# Substitutions in a nanobody designed against a streptococcal YCII-related protein

The target was a YCII-related domain-containing protein from Streptococcus.

Target sequence: MLYLYLMTNKNELTEQLIKDNVEHLKQLDAENKLVLCGSLHDYPGDMVVFNEDCYDQAILIAESDPFIHSGCKTHELRCLEVANQDNHYLL

Starting nanobody, numbered sequentially along the chain: QVQLQESGGGLVQAGGSLRLSCAASGNIYSIRYAGWYRQAPGKERELVAGILSNGLTYYADSVKGRFTISRDNAKNTVYLQMNSLKPEDTAVYYCAVVAGTKENSVALRPYWGQGTQVTVSS

A model of the two together, with the target as the first chain:
């Protein structure tokens, strides 16, 4: 299933924390779980979209993110159903 | 296959202490994140304390100053020292980890324990 966590900026980030977050994202990507991530242009925060089996697994991935764990960003975790031609949402 | 075994739960009087342990065994290489979660009857599960592989800790406001999370990397074991326990701390406590495996040491694989009951009486 597809999950996302929306992060909201709370405290300043250190260079080391940014490196730790990049490593977290690289490890998620190396397992082919990362779909996309990026900073939001019109919102003070970032979004990470990834695959996991269920909410209980997804919340552990989110809470292990160094940005969330440190409290430098707050987060909201959601499950997303993809709309595409294959599931007839885009007829 | 990775298995998590919680121990150290039980019945304790208010103001008392308990130490929870979570031993990870099986095909586990390294723990990147460990957390203790709790769920009281009729309530949502909440993160109580967490620790990253670099030693950075997190505590919920309700337990700050009373609970201490720690880990022993050589034993793949995570601990929660719970002091000054209150009846509000009564819950099933779950260990959870995000870890790599011996076949893929860089993996971020989530695992849950089965839970251990903590009951704090007045």
């Amino acid at each position: 299933m597809l999950y996302l966590y929306l992060m909201t900026n709370k405290n300043e980030l250190t260079e080391q924390l940014i490196k730790d977050n990049v490593e977290h994202l690289k490890q998620l990507d190396a397992e082919n779980k990362l779909v996309l991530c990026g900073s939001l242009h019109d919102y003070p925060g970032d979004m990470v979209v990834f695959n996991e089996d269920c909410y209980d697994q997804a919340i552990l991935i989110a809470e292990s993110d160094p940005f969330i764990h440190s409290g430098c960003k707050t987060h909201e975790l959601r499950c997303l159903e993809v709309a595409n031609q294959d599931n007839h949402y885009l007829l | 296959q990775v298995q998590l075994q919680e121990s150290g739960g039980g019945l304790v009087q208010a103001g008392g202490s308990l130490r929870l342990s979570c031993a990870a065994s099986g095909n586990i290489y390294s723990i990147r994140y460990a957390g203790w979660y709790r769920q009281a009857p009729g309530k949502e599960r909440e993160l109580v304390a967490g620790i990253l592989s670099n030693g950075l800790t997190y505590y919920a406001d309700s337990v700050k100053g009373r609970f201490t999370i720690s880990r022993d990397n050589a034993k793949n074991t995570v601990y929660l020292q719970m002091n000054s326990l209150k009846p509000e701390d009564t819950a099933v406590y779950y260990c959870a980890v995000v870890a790599g495996t011996k076949e893929n040491s860089v993996a971020l694989r989530p695992y849950w324990g089965q839970g251990t009951q903590v009951t704090v009486s007045s």

All structures and binding outcomes described here were computed, not measured.

## Trial 1: leucine 52 to methionine, asparagine 104 to leucine

With Met52 in CDR2 and Leu104 in CDR3, predicted binding was weaker than for the starting design. Leu52 had rested against the target's Ser64, Pro66 and His69, but methionine missed Pro66. Position 104 lost its faint contact with target Glu31, and binder Asn54 lost its hydrogen bond to target Asp20. Either substitution could have been responsible.

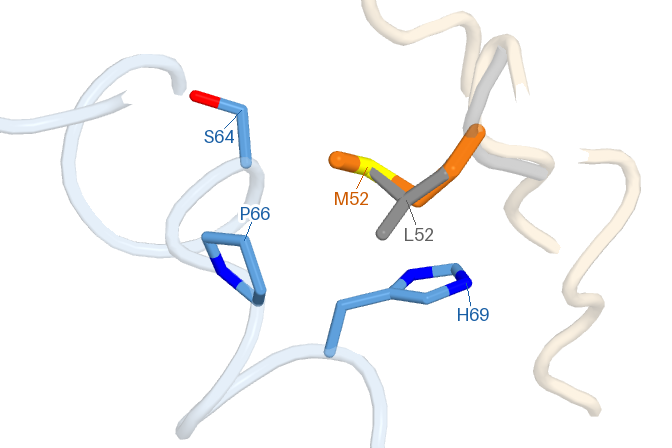
Leucine 52 to methionine near Ser64, Pro66 and His69, with the old side chain gray, the new one orange and target residues blue. These views use one predicted model apiece and draw its polar contacts as dashes; the text counts only contacts that most of the models share.

## Trial 2: valine 106 to serine

Changing valine 106 to serine in CDR3 was predicted to improve binding, and this design became the running best. Both side chains only grazed target Gln27, and binder Arg32 lost its hydrogen bond to that residue, so the contacts did not explain the gain.

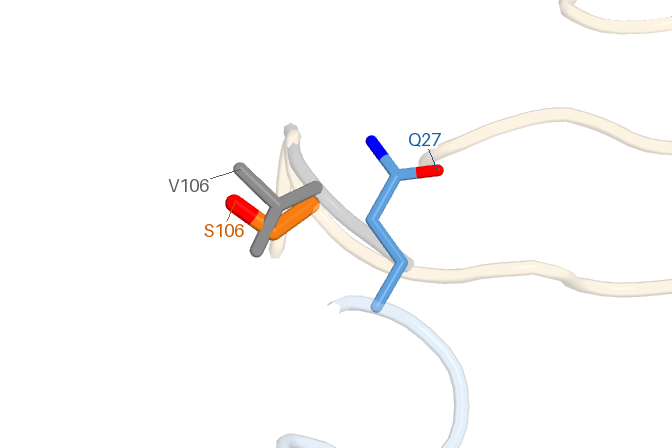
Valine 106 to serine near target Gln27.

## Trial 3: leucine 108 to isoleucine

Isoleucine at CDR3 position 108 left predicted binding about the same, and leucine was kept. Both packed against the target's His24, Gln27 and Leu28. Isoleucine also reached target Ile61, and its backbone hydrogen bond went to Lys33 instead of Glu31. Either hydrophobic shape apparently suited this patch.

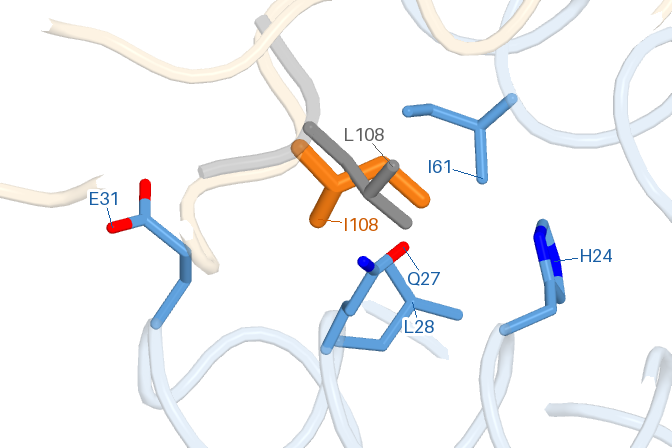
Leucine 108 to isoleucine among target His24, Gln27, Leu28, Glu31 and Ile61.

## Trial 4: leucine 56 to asparagine, valine 98 to histidine

The variant with Asn56 in CDR2 and His98 in CDR3 was predicted to bind far more weakly. Leu56 had lain against the target's His69 and Ser70, and Val98 against its Leu60 and Ser64. The variant could not be placed reliably on the target. Making both hydrophobic contacts polar may have been the problem, but their effects could not be separated.

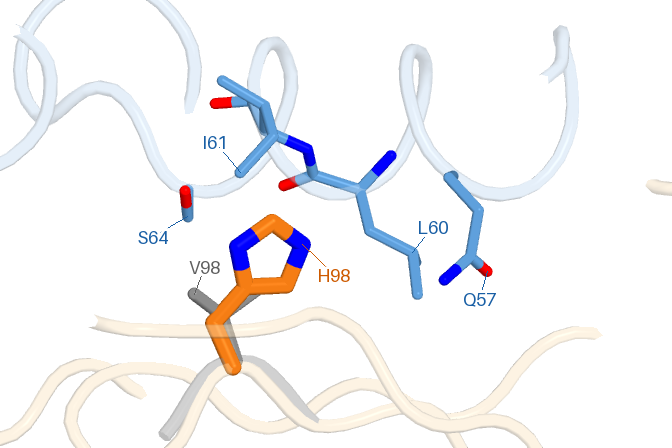
Valine 98 to histidine, laid onto the earlier design's pose near target Gln57, Leu60, Ile61 and Ser64.

## Trial 5: arginine 32 to isoleucine, proline 110 to alanine

Predicted binding was far weaker with Ile32 in CDR1 and Ala110 in CDR3. Position 32 only brushed target Gln27, before and after. Ala110 kept proline's backbone hydrogen bond to target Gln57 and its packing on Gln57 and Leu60, but lost Ile61. Binder Leu108 also slipped off target His24. Proline's ring may have both filled space and stiffened the loop, though neither substitution was tried alone.

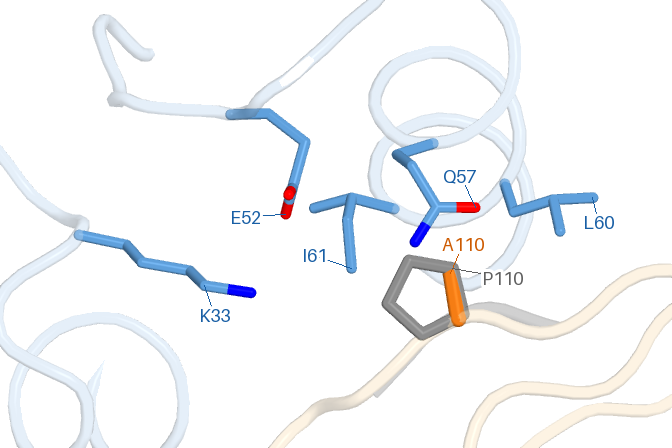
Proline 110 to alanine near target Lys33, Glu52, Gln57, Leu60 and Ile61.

## Trial 6: tyrosine 33 to arginine, glycine 50 to histidine

Introducing Arg33 in CDR1 and His50 in CDR2 was predicted to impair binding severely. Tyr33 had packed on the target's Glu63 and Ser64, while Gly50 sat at the fringe of its His69. No dependable binding position emerged for the variant. Losing the aromatic ring, crowding the space beside the glycine, or both could have accounted for this.

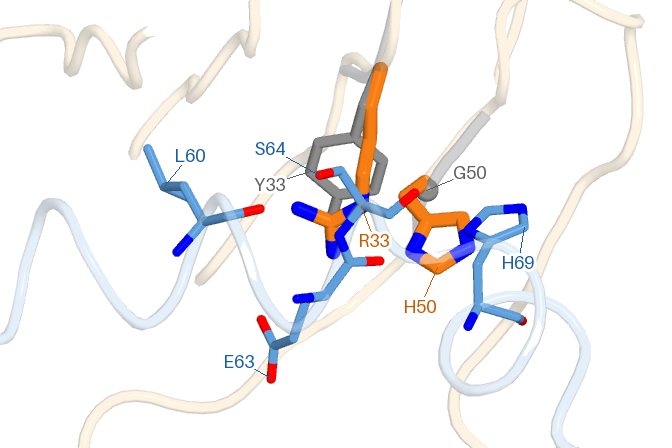
Tyrosine 33 to arginine and glycine 50 to histidine, laid onto the earlier design's pose near target Leu60, Glu63, Ser64 and His69.

## Trial 7: arginine 32 to tyrosine

Replacing arginine 32 with tyrosine made predicted binding stronger, and the substitution joined Ser106 in the running best. Arginine had hardly reached target Gln27. Tyrosine packed against the target's His24 and Ser64 and formed hydrogen bonds to His24 and the Ser64 backbone. Binder Ser106 also gained a backbone hydrogen bond to Gln27. A rigid ring with a polar tip seemed well suited to bridging these helical parts of the target.

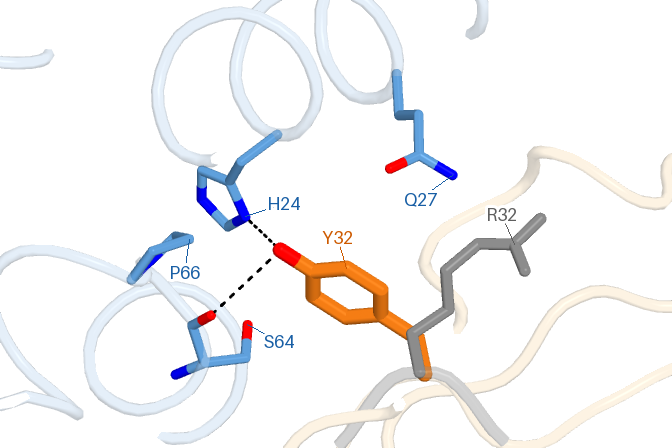
Arginine 32 to tyrosine among target His24, Gln27, Ser64 and Pro66.

## Trial 8: leucine 56 to phenylalanine

With phenylalanine at CDR2 position 56, the nanobody was predicted to bind more weakly. Like leucine, it packed on the target's His69 and Ser70 and made a backbone hydrogen bond to His69. These unchanged contacts offered no explanation.

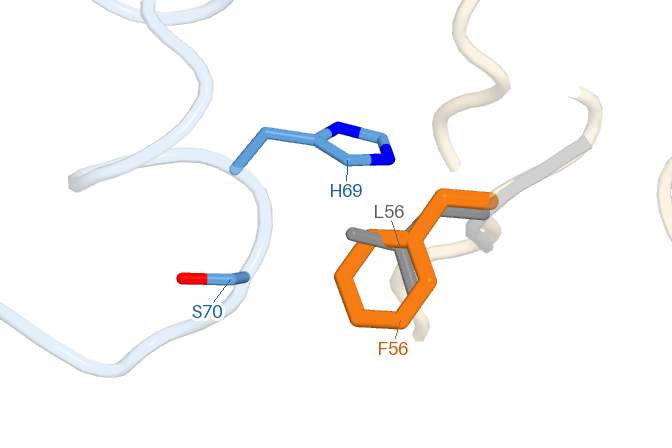
Leucine 56 to phenylalanine beside target His69 and Ser70.

## Trial 9: tyrosine 58 to asparagine

Exchanging tyrosine 58 for asparagine in CDR2 made little difference to predicted binding, and tyrosine stayed. It had only skimmed target His69, whereas asparagine packed there and hydrogen-bonded to both side chain and backbone. Meanwhile, binder Tyr32 lost its hydrogen bonds and its packing on target Ser64. The gains and losses may have cancelled.

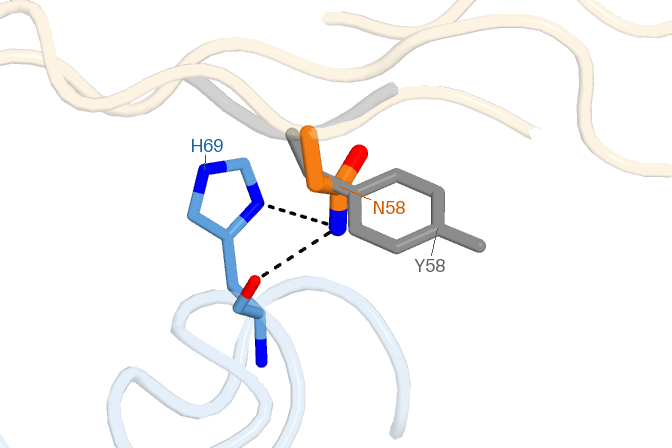
Tyrosine 58 to asparagine beside target His69.

## Trial 10: tyrosine 32 to tryptophan, tyrosine 33 to phenylalanine

Together, Trp32 and Phe33 in CDR1 were predicted to impair binding. Tryptophan spread across the target's Glu23, His24, Gln27 and Pro66 and kept the hydrogen bond to the Ser64 backbone, but not the one to His24. Phe33 still touched Ser64 but traded target Glu63 for His69. Binder residues 106 and 108 lost backbone hydrogen bonds too. Broader aromatic contact apparently did not make up for these losses, although neither substitution was isolated.

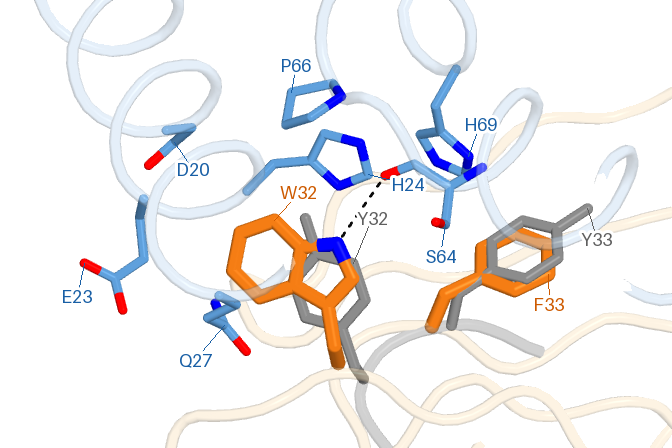
Tyrosine 32 to tryptophan and tyrosine 33 to phenylalanine near target Asp20, Glu23, His24, Gln27, Ser64, Pro66 and His69.

## Trial 11: threonine 101 to arginine

Predicted binding was weaker when threonine 101 in CDR3 became arginine. Threonine had made no lasting contact, and arginine formed a salt bridge with target Glu31. However, binder Tyr32 lost its hydrogen bond to target His24, Leu108 lost its packing there, and Ser106 lost its bond to target Gln27. The new charge pair may have pulled the loop out of a better arrangement.

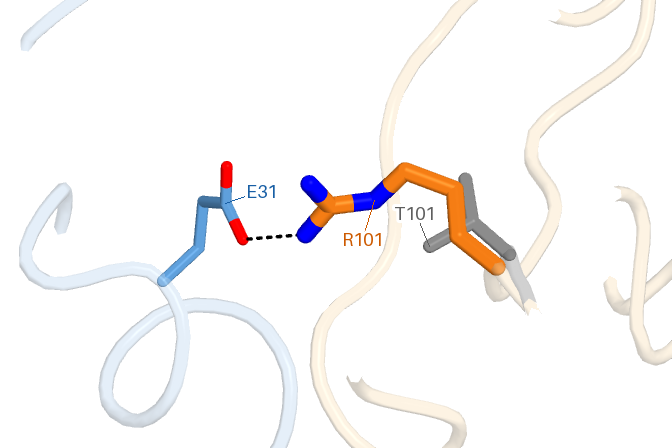
Threonine 101 to arginine near target Glu31.

## Trial 12: tyrosine 32 to isoleucine, leucine 108 to isoleucine

The design with isoleucine at both 32 and 108 was predicted to bind more weakly. Ile32 lost all of tyrosine's contacts with the target's His24 and Ser64 and merely grazed Gln27. Ile108 packed on target Gln27, Leu28 and Ile61 but gave up His24 and the backbone bond to Glu31. Since Ile108 alone had been neutral in an earlier design, losing Tyr32 was the likelier cause.

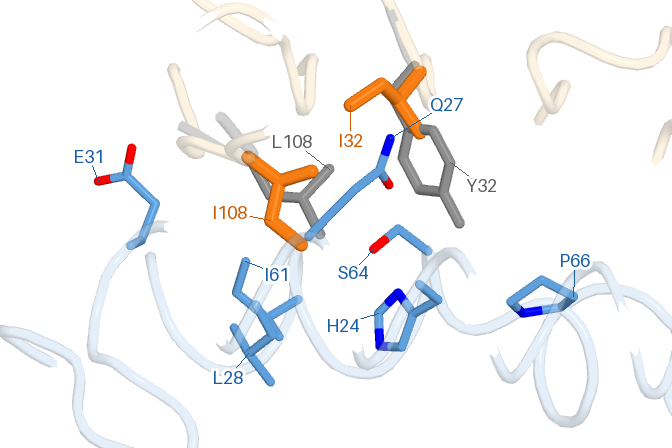
Tyrosine 32 and leucine 108, each changed to isoleucine, near target His24, Gln27, Leu28, Glu31, Ile61, Ser64 and Pro66.

## Trial 13: leucine 52 to alanine

Shortening leucine 52 to alanine was predicted to impair binding. Alanine gained a backbone hydrogen bond to target His69 but lost leucine's packing on Ser64, Pro66 and His69. Binder Tyr32 and Asn54 lost their bonds to the target's Ser64 backbone and Asp20, respectively. As with Met52, the Pro66 and Asp20 contacts disappeared together, suggesting that leucine's shape helped seat CDR2.

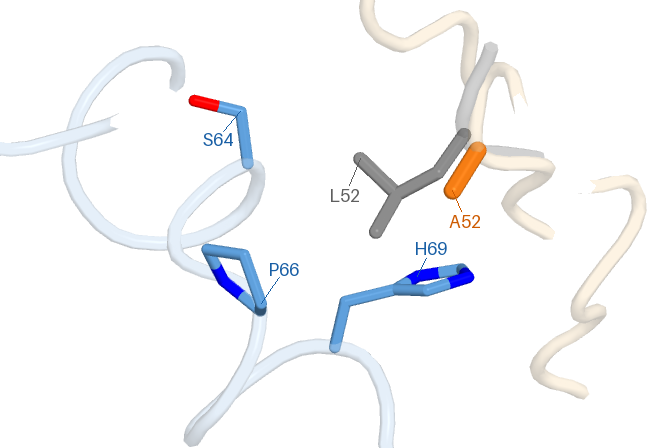
Leucine 52 to alanine near target Ser64, Pro66 and His69.

## Trial 14: leucine 108 to asparagine

Asparagine in place of leucine 108 gave weaker predicted binding. It touched and hydrogen-bonded to target Gln27 but lost His24, Leu28 and the backbone bond to Glu31. Binder Tyr32 and Ser106 also lost hydrogen bonds to the target. Because isoleucine had been tolerated, the position seemed to prefer a hydrophobic side chain to a polar one of similar size.

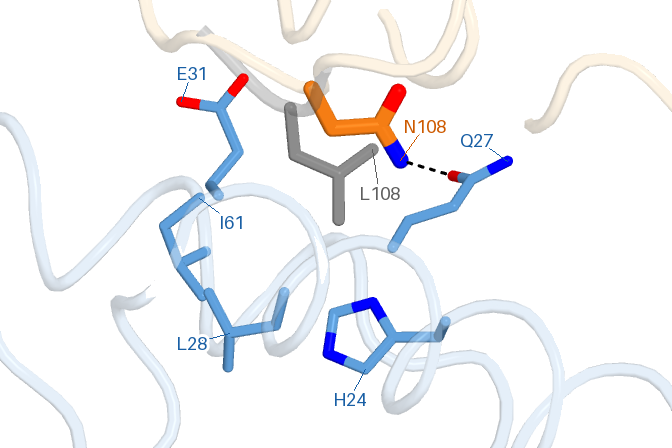
Leucine 108 to asparagine among target His24, Gln27, Leu28, Glu31 and Ile61.

## Trial 15: tyrosine 111 to phenylalanine

Predicted binding was essentially unchanged with phenylalanine at CDR3 position 111, and the substitution was not kept. Both rings made only glancing contact with target Leu60, so the hydroxyl probably contributed little.

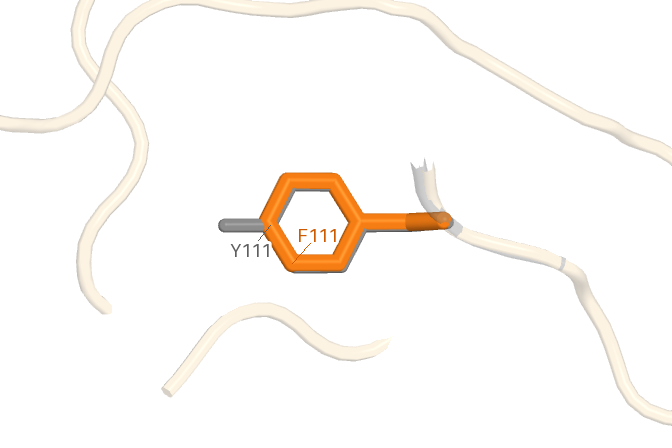
Tyrosine 111 to phenylalanine, with no target residue close enough to be drawn.

## Trial 16: alanine 107 to glycine, leucine 108 to isoleucine

With Gly107 and Ile108 in CDR3, the nanobody was predicted to bind more tightly, and both entered the running best. Glycine gave up alanine's packing on target Glu31, and Ile108 kept only Gln27 among leucine's partners. Elsewhere, binder Asn104 gained hydrogen bonds to the target's Glu31 and Ala30 backbone, and Tyr32 packed on Gln27. Binder Arg109 no longer sat close to the similarly charged target Lys33. Glycine's flexibility may have let the loop resettle, but it was never tried without Ile108.

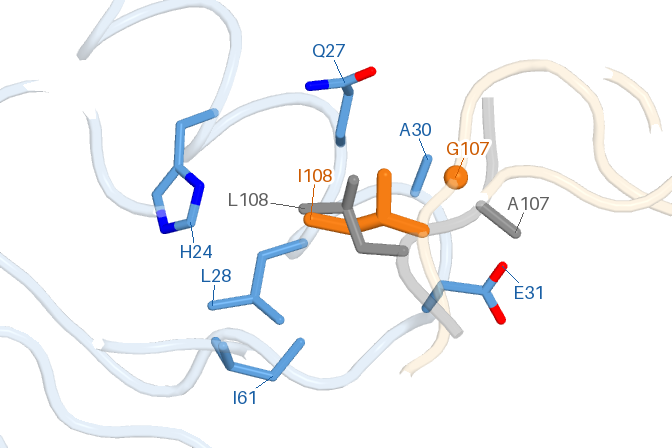
Alanine 107 to glycine and leucine 108 to isoleucine near target His24, Gln27, Leu28, Ala30, Glu31 and Ile61.

## Trial 17: valine 98 to isoleucine

Enlarging valine 98 to isoleucine made predicted binding weaker. Isoleucine kept valine's packing on the target's Leu60 and Ser64 and added Ile61. Binder Tyr32, however, lost its contacts with target His24 and its bond to the Ser64 backbone. The extra methyl group may have displaced the tyrosine from their shared surface.

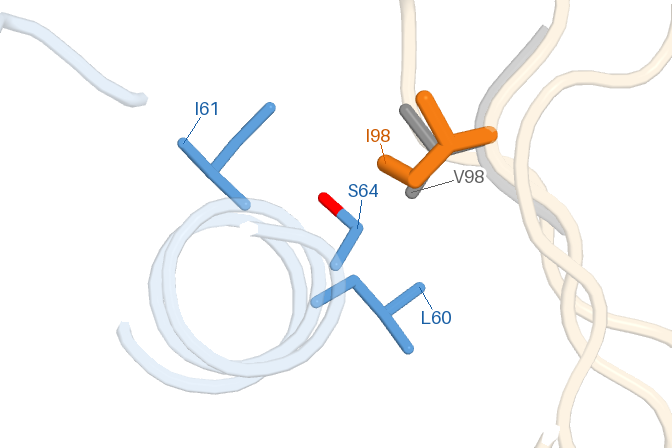
Valine 98 to isoleucine against target Leu60, Ile61 and Ser64.

## Trial 18: tyrosine 32 to threonine, asparagine 104 to tyrosine

The pairing of Thr32 and Tyr104 was predicted to bind more weakly. Threonine lost tyrosine's hold on the target's His24 and Ser64 and only brushed Gln27. Tyr104 lost asparagine's hydrogen bonds to target Ala30 and Glu31. Binder Ile108 gained packing on target Leu28 and Ile61, evidently too little to compensate. Either substitution could have contributed.

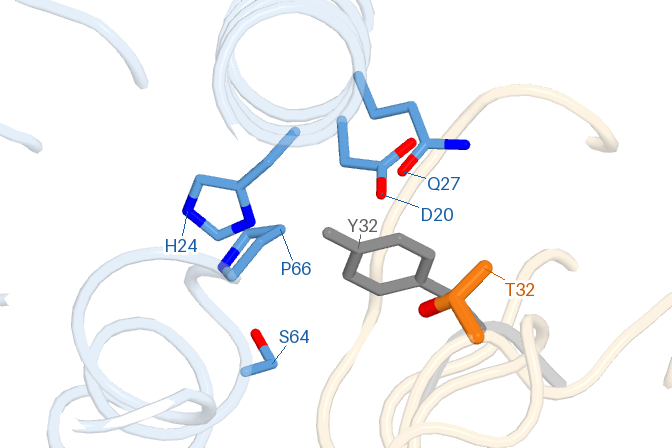
Tyrosine 32 to threonine near target Asp20, His24, Gln27, Ser64 and Pro66.

## The final design

The best design overall came from trial 16 and carried Tyr32, Ser106, Gly107 and Ile108. It was predicted to bind far more tightly than the starting nanobody, with a confidently modelled interface.

Final sequence: QVQLQESGGGLVQAGGSLRLSCAASGNIYSIYYAGWYRQAPGKERELVAGILSNGLTYYADSVKGRFTISRDNAKNTVYLQMNSLKPEDTAVYYCAVVAGTKENSSGIRPYWGQGTQVTVSS

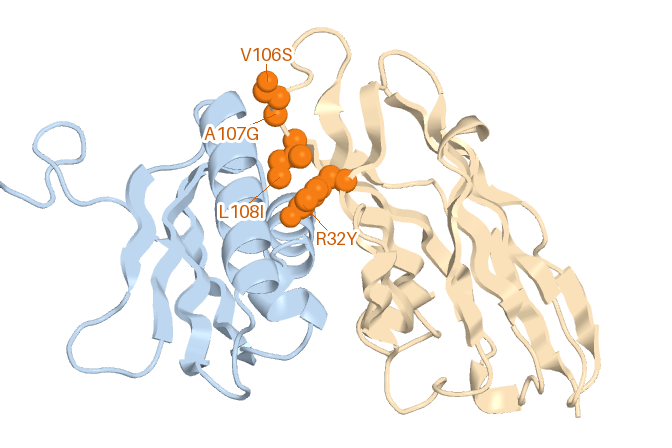
The whole final complex, with the target pale blue, the binder pale orange and side chains that differ from the start as orange spheres.

## What this target wants from a binder

The predictions favored tyrosine at binder position 32, bridging the target's His24 and Ser64. Around the target's Leu60, Ile61 and Ser64, they favored keeping compact Val98 and Pro110, with aromatic Tyr33 alongside. Leucines at 52 and 56 suited the stretch from target Pro66 to Ser70. Near target Gln27 and Glu31, they favored serine at 106, hydrogen-bonding asparagine at 104 and a hydrophobic residue at 108, best as isoleucine paired with Gly107.

Other contacts were never varied directly. Binder Tyr37, Arg45 and Trp112 in the framework engaged the target's Asp56, Leu60 and Glu63, while binder Asn54 paired with Asp20 and Arg109 with Glu31.

The predictions argued against extra bulk at 56 or 98, a small residue at 52, a polar one at 108 and arginine at 101. The paired substitutions at 56 and 98, 32 and 110, and 33 and 50 fared worst. New contacts brought no predicted gain when they came at the expense of Tyr32's hold on the target.